Biochemist: The target is an ESAT-6-like protein from Bacillota. Its helices expose a long strip of aromatic and aliphatic side chains, edged with charges. How does a 93-residue minibinder cover that greasy surface while accommodating its polar rim?

Target sequence: MARSITVDPAKLETASTRIDQQAADYERLYRQLFTEVDGMGAAWQGVDNVAFVNQIKGFTDDFERMTKLMRDYSEYLKMSAKTYRETQTEIANQAKRLTN

Starting binder: ESEIEKEIEDLEKKLKLKMEEFKKVLKNPPPDEDFIEPYRLAIEMLETLIEILERRLEIEDDDEDREEIEELLEILKTMLEILERALEERESQ

The two are predicted to dock like this:
Amino acid sequence: MARSITVDPAKLETASTRIDQQAADYERLYRQLFTEVDGMGAAWQGVDNVAFVNQIKGFTDDFERMTKLMRDYSEYLKMSAKTYRETQTEIANQAKRLTN
Amino acid sequence: ESEIEKEIEDLEKKLKLKMEEFKKVLKNPPPDEDFIEPYRLAIEMLETLIEILERRLEIEDDDEDREEIEELLEILKTMLEILERALEERESQ
């Protein structure tokens, strides 16, 4: 068989799993951050502390969107591995396309 | 301290600009080939926020407030490490 295939679907699946775990850890941490900030906002006095709390809270959409991007990339890797495996199997079963 | 407070103000302006840039990139998500840029911008935002907190810590005298800032820093630095590792993995793909 010609050696034109350099993709390792198992490596793509491993990377997908790792990124999923990283996204979950990231989401847990930013939710913890907001819990801490909400507590500080209730206790802190003064304009400087309010501005700081609002600045961190302004990140809410950004953190959620980044988490979604991580999960979307993980899904992309998973689907790529699946597509690659299915294409490899189909090519092996239909060798006529490779002989043309 | 007056110099540090001015540094904080400059960093806060920089952070606002980076947040706006990040929101623009997310509204116009890149094609598959450009997965890296959102990670890079998020990393830069976290780095700027961490720097702001480190400067605030330099001038904060209240032990309880210092401890709270240090706790936030620990969380943010862990988040930064997660994104840096994820970016490394994307660049190796």

Structural biologist: We can compare each variant with the working design, the best so far. The structures and the effects of all mutations are inferred from computation, not measured.

Biochemist: What do L53F and R56I do in the binder's second helix?

Structural biologist: Both original residues lie against target F52. Computed binding is about unchanged, so the starting design stays. F53 reaches target I56 as well as F52, but binder I56 only grazes F52, so gains and losses may cancel.

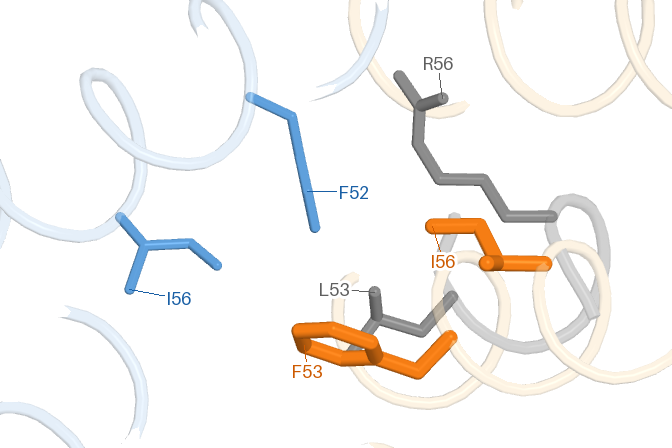
L53F and R56I near target F52 and I56, with old side chains gray, new ones orange and target residues blue. Here and below, any dashes link polar atoms that lie close in one sampled model; some don't hold up in repeat predictions, and the text doesn't count them.

Biochemist: And F22V with E89Q?

Structural biologist: F22, in helix 1, touches target D62 and M66; E89, in helix 3, forms a salt bridge with target R18 and a hydrogen bond with Q22. Predicted binding holds level, and neither mutation is kept. Q89 retains the hydrogen bond and rests against target A15 and R18, perhaps offsetting V22's lack of steady contact.

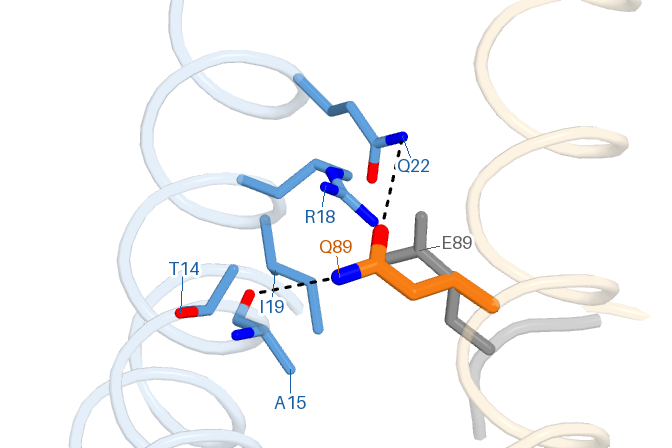
E89Q beside target A15, R18 and Q22.

Biochemist: What about A42I and M79Y?

Structural biologist: A42, in helix 2, touches target M66, while M79, in helix 3, nestles among target Y26, L29, Y30 and F63. Computed binding goes down sharply, and the pair is dropped. No reliable pose emerges; a rigid, hydroxyl-bearing ring may fit poorly where flexible methionine sits.

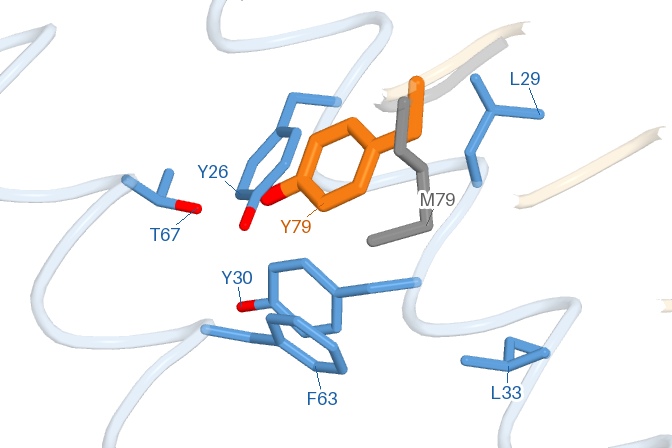
M79Y laid onto the earlier pose, among target Y26, L29, Y30 and F63.

Biochemist: How does R56L with A86H fare?

Structural biologist: R56 leans on target F52, and A86, in helix 3, skims target Q22. This variant is expected to be a weaker binder and is set aside. Its placement is uncertain, so contacts cannot explain the loss.

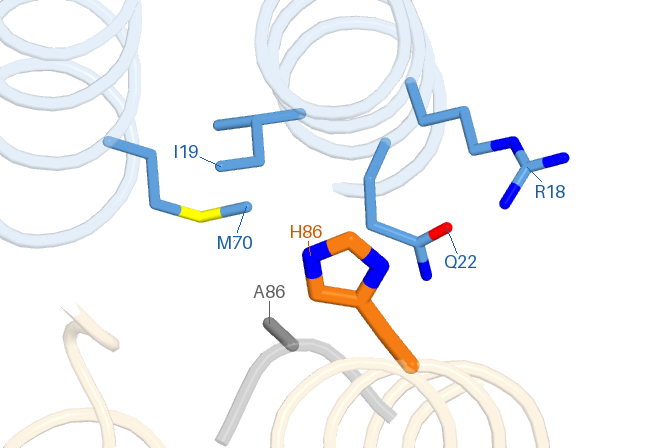
A86H near target R18, I19, Q22 and M70.

Biochemist: And L83F with A86R, both in helix 3?

Structural biologist: L83 meets target Y26, M66 and M70, a turn from A86's light contact with target Q22. Predicted binding is similar, and the working design stands. The pose changes, however: F83 meets target V37, F52 and I56, while R86 pairs with target D48. This says little about their fit in the original arrangement.

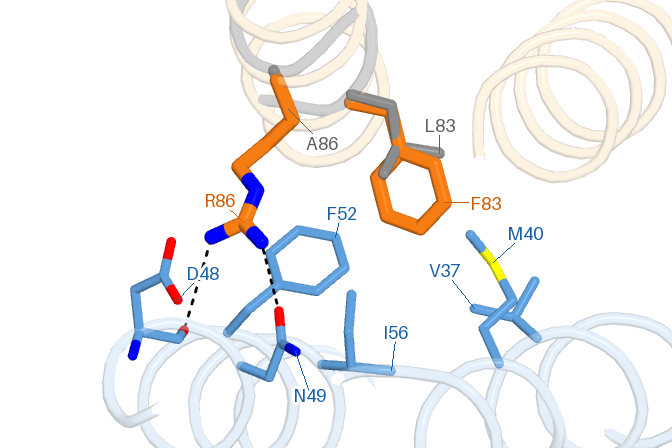
L83F and A86R near target V37, D48, F52 and I56, with the old binder laid onto the new pose.

Biochemist: What happens with M45Y and L72H?

Structural biologist: M45, in helix 2, touches target F59 and D62; L72, in helix 3, sits among target L33, V37, M40 and F52. The pair is expected to hurt badly and is discarded. There is no dependable pose, though burying polar histidine in that oily patch is a plausible cost.

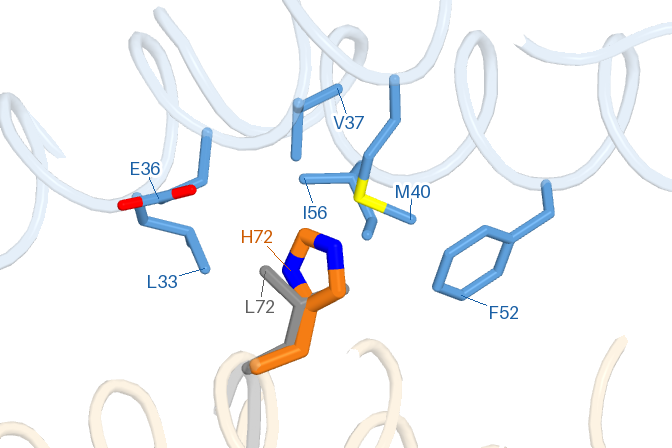
L72H laid onto the earlier pose, among target L33, V37, M40 and F52.

Biochemist: What of M79V with L83M?

Structural biologist: Both original residues touch target Y26, with M79 also reaching the pocket around target Y30, and L83 target M66 and M70. Predicted binding is far weaker, so neither stays. The pose is unresolved; short, branched valine may underfill the pocket, and it suits helices less well.

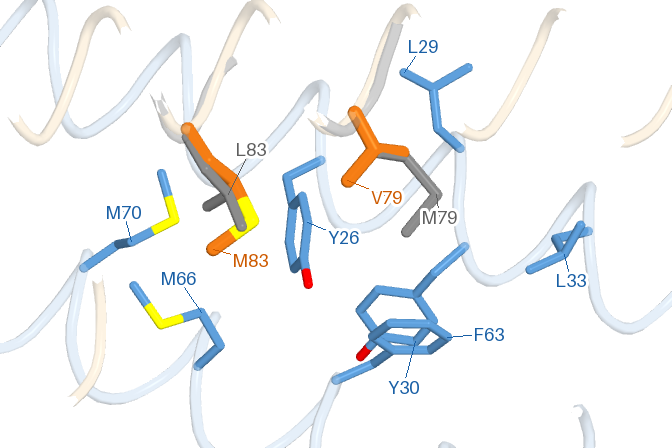
M79V and L83M laid onto the earlier pose, near target Y26, Y30, F63 and M70.

Biochemist: And F22W with D32N?

Structural biologist: F22 rests on target D62 and M66, and loop residue D32 brushes target Y76. Computed binding goes up, making this the working design. W22 keeps both contacts and adds target F59 and F63, while N32 makes only glancing ones. The larger ring probably covers more hydrophobic surface, though its effect is not isolated.

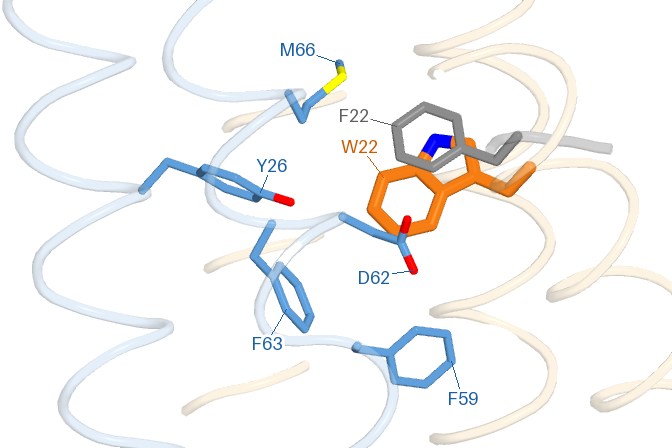
F22W beside target F59, D62, F63 and M66.

Biochemist: What do K16E and E71D do?

Structural biologist: K16, in helix 1, grazes target Q55, and E71, in helix 3, lies near the like-charged target E36. Predicted binding is weaker, and both are dropped. The replacements have the same neighbors, and although binder E89 loses contact with target I19, the cause is unclear.

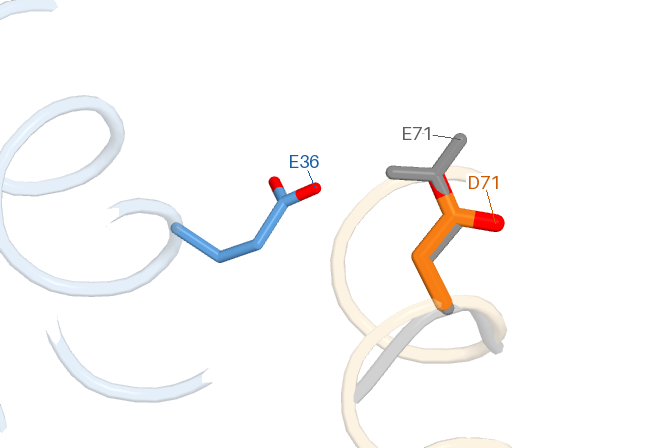
E71D beside target E36.

Biochemist: How about F35Y with L49R?

Structural biologist: Loop residue F35 touches target L69; L49, in helix 2, touches target F52 and I56. Computed binding goes down steeply, so the pair is left behind. No trustworthy pose results, but arginine's charge would plausibly be costly against those nonpolar side chains.

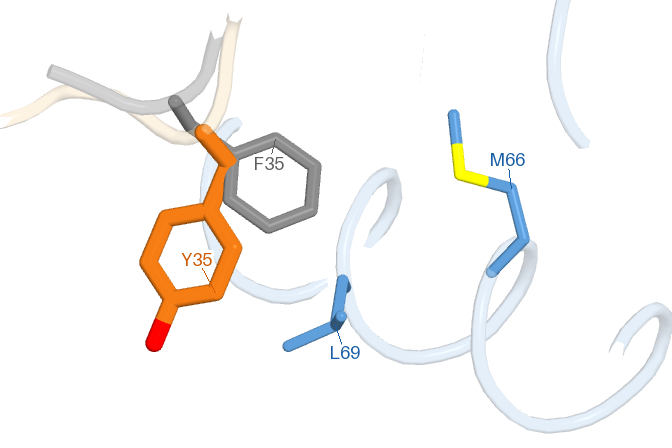
F35Y laid onto the earlier pose, near target M66 and L69.

Biochemist: And E68D with M79F?

Structural biologist: E68, in helix 3, touches target M40 and hydrogen-bonds to W44; M79 occupies its pocket by target Y26 and F63. The variant is expected to be a much weaker binder and is rejected. Its geometry is uncertain, but even a ring without a hydroxyl may be the wrong shape here.

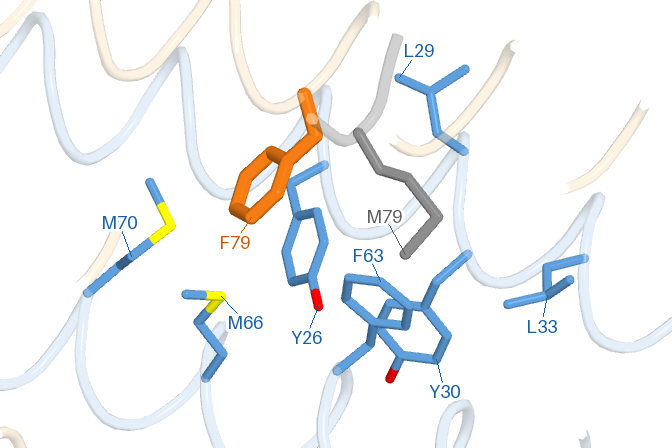
M79F among target Y26, L29, Y30 and F63.

Biochemist: What about M19Q and E68G?

Structural biologist: M19, in helix 1, lies on target F59, and E68 contacts target M40 and W44. Together they are expected to help, and both carry forward. Q19 still touches F59 and adds hydrogen bonds to target D62 and the G58 backbone. These may outweigh the contacts that glycine gives up.

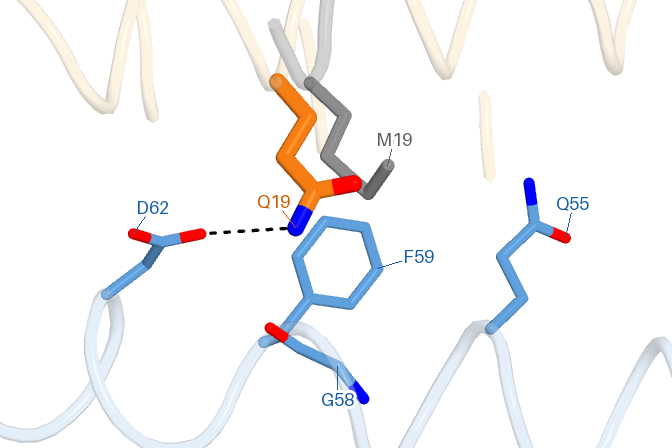
M19Q near target G58, F59 and D62.

Biochemist: What follows from L15Q with M79D?

Structural biologist: L15, in helix 1, meets target Q55 and F59; M79 sits against target Y26, L29, Y30 and F63. Predicted binding is much weaker, and neither is retained. No pose is convincing, but stripping water from a carboxylate in that pocket is probably expensive.

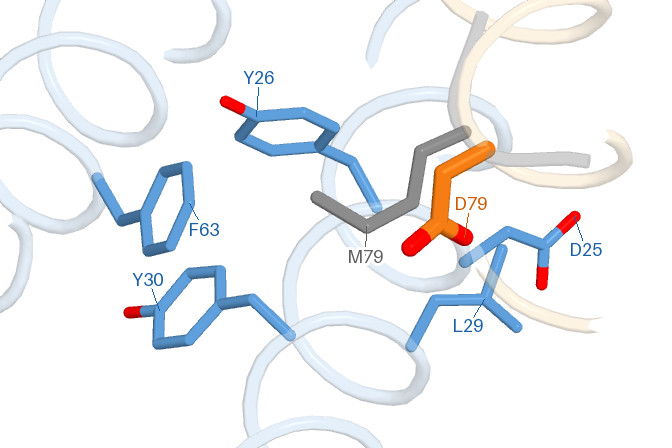
M79D laid onto the earlier pose, near target Y26, L29, Y30 and F63.

Biochemist: And L15Y with W22V?

Structural biologist: L15 touches target Q55 and F59, while W22 covers target D62, F63 and M66. Computed binding goes down a long way, with no reliable pose, so the working design stays. Losing the indole may matter, but valine is tolerated in the earlier F22V variant, so Y15 or the changed background may contribute.

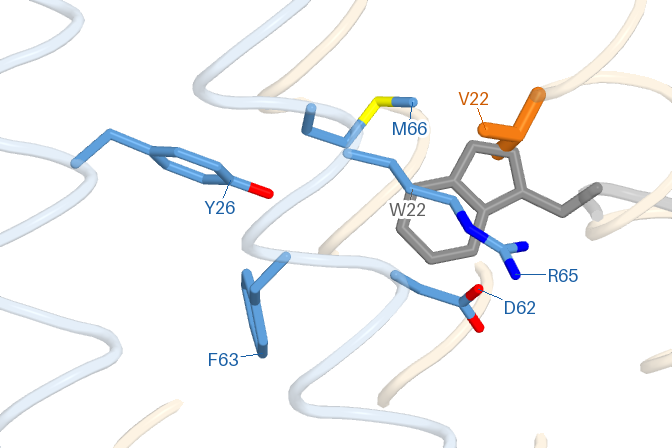
W22V near target D62, F63 and M66.

Biochemist: How do L15W and R90F fare?

Structural biologist: L15 has those same partners, and R90, in helix 3, lies against target Y73 and hydrogen-bonds to it. The pair is expected to hurt and is not kept. W15 adds target I56 and F90 adds target I19, but hydrogen bonds to target Y73, G58 and Q22 disappear. Extra bulk apparently fails to repay them.

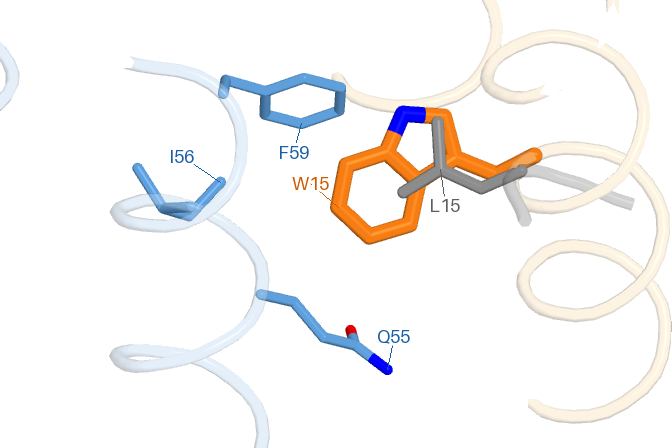
L15W beside target Q55, I56 and F59.

Biochemist: What about K23R with A42D?

Structural biologist: K23, in helix 1, forms a salt bridge with target D62, and A42 now has no steady partner. Predicted binding is stronger, and this becomes the working design. R23 keeps the bridge and hydrogen-bonds to the target's G58 backbone, despite nearing the positive target R65. D42 hydrogen-bonds to target Y26, whose hydroxyl suits a carboxylate. Either new bond could contribute.

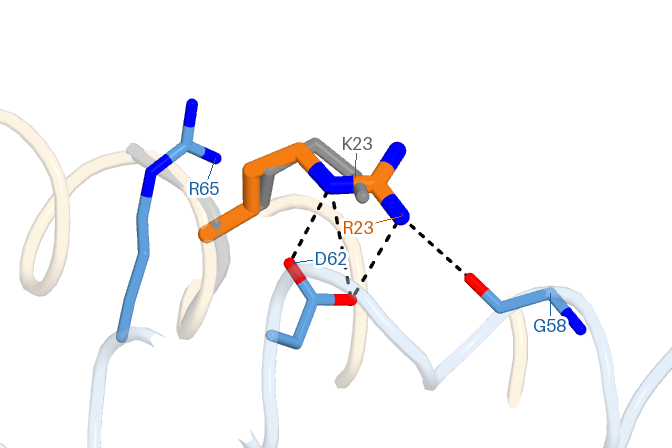
K23R near target G58, D62 and R65.

Biochemist: And L49M with D65E?

Structural biologist: L49 touches target I56; D65, in helix 3, rests on target W44 and hydrogen-bonds to the Q45 backbone. Computed binding hardly moves, so neither is adopted. M49 adds target F59, and E65 bonds to target N49 instead, suggesting a roughly even exchange.

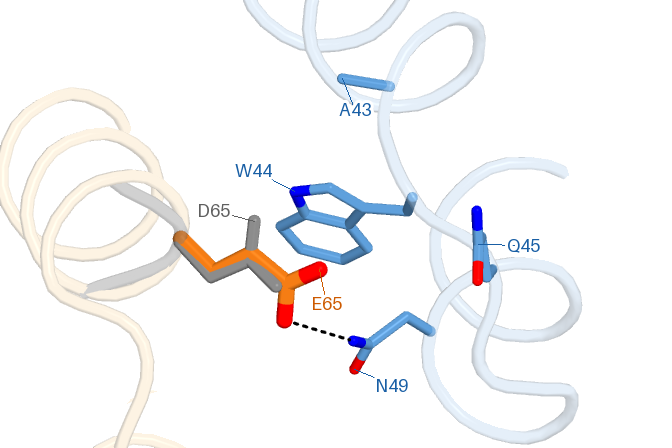
D65E near target W44, Q45 and N49.

Biochemist: What do E12Y and Y39W do?

Structural biologist: E12, in helix 1, skims target Q55; Y39, in helix 2, covers target M66 and M70. The variant is expected to bind about as well and is not taken up. W39 adds target L69 and Y73, while Y12 makes only faint contacts. Losses elsewhere, including binder L72 against target L33, may offset the gain.

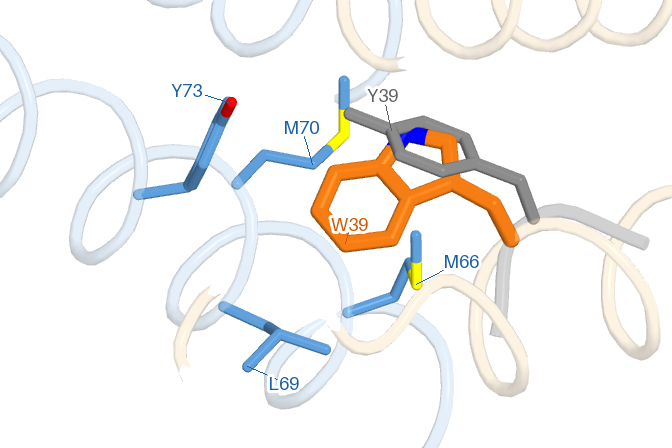
Y39W beside target M66, L69, M70 and Y73.

Biochemist: And E12S with E60L?

Structural biologist: E12 and loop residue E60 lightly touch target Q55 and W44, respectively. Predicted binding is essentially the same, and the working design stands. S12 hydrogen-bonds to Q55 and L60 settles against W44, but these peripheral contacts may be too exposed to add much.

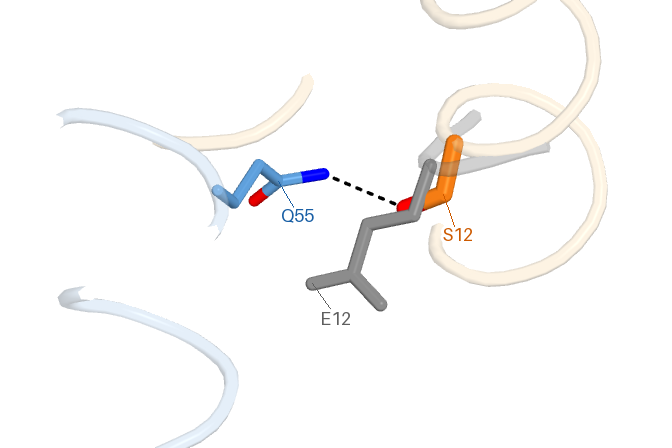
E12S beside target Q55.

Biochemist: Which design comes out best overall?

Structural biologist: The one carrying M19Q, F22W, K23R, D32N, A42D and E68G. Its predicted binding is far stronger than the starting design's, and its interface is modelled with confidence.

Final binder: ESEIEKEIEDLEKKLKLKQEEWRKVLKNPPPNEDFIEPYRLDIEMLETLIEILERRLEIEDDDEDREGIEELLEILKTMLEILERALEERESQ

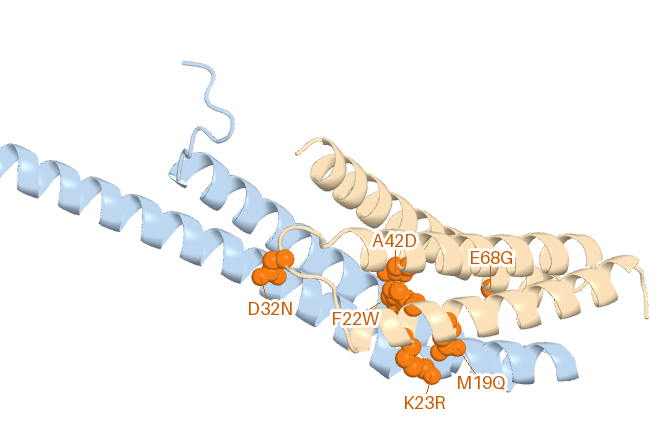
The final complex, with the target pale blue, the binder pale orange and side chains that differ from the start as orange spheres.

Biochemist: So what does this target want from a binder?

Structural biologist: The predictions favor a hydrophobic center with well-placed polar partners around it. On the binder, that means flexible methionine at 79, nonpolar side chains at 45, 49, 72, 75 and 83, and tryptophan at 22 over target F63 and M66. They also favor binder Q19 and R23 bonding to target G58 and D62, binder D42 meeting target Y26, and keeping binder E89 and R90 against target R18 and Y73.

They disfavor rings, valine or aspartate at binder position 79, charge at 49, histidine at 72, and the replacements tried for L15. Because the mutations come in pairs, each preference is an inference, best supported at 79. Added contacts at the periphery do not by themselves make computed binding go up.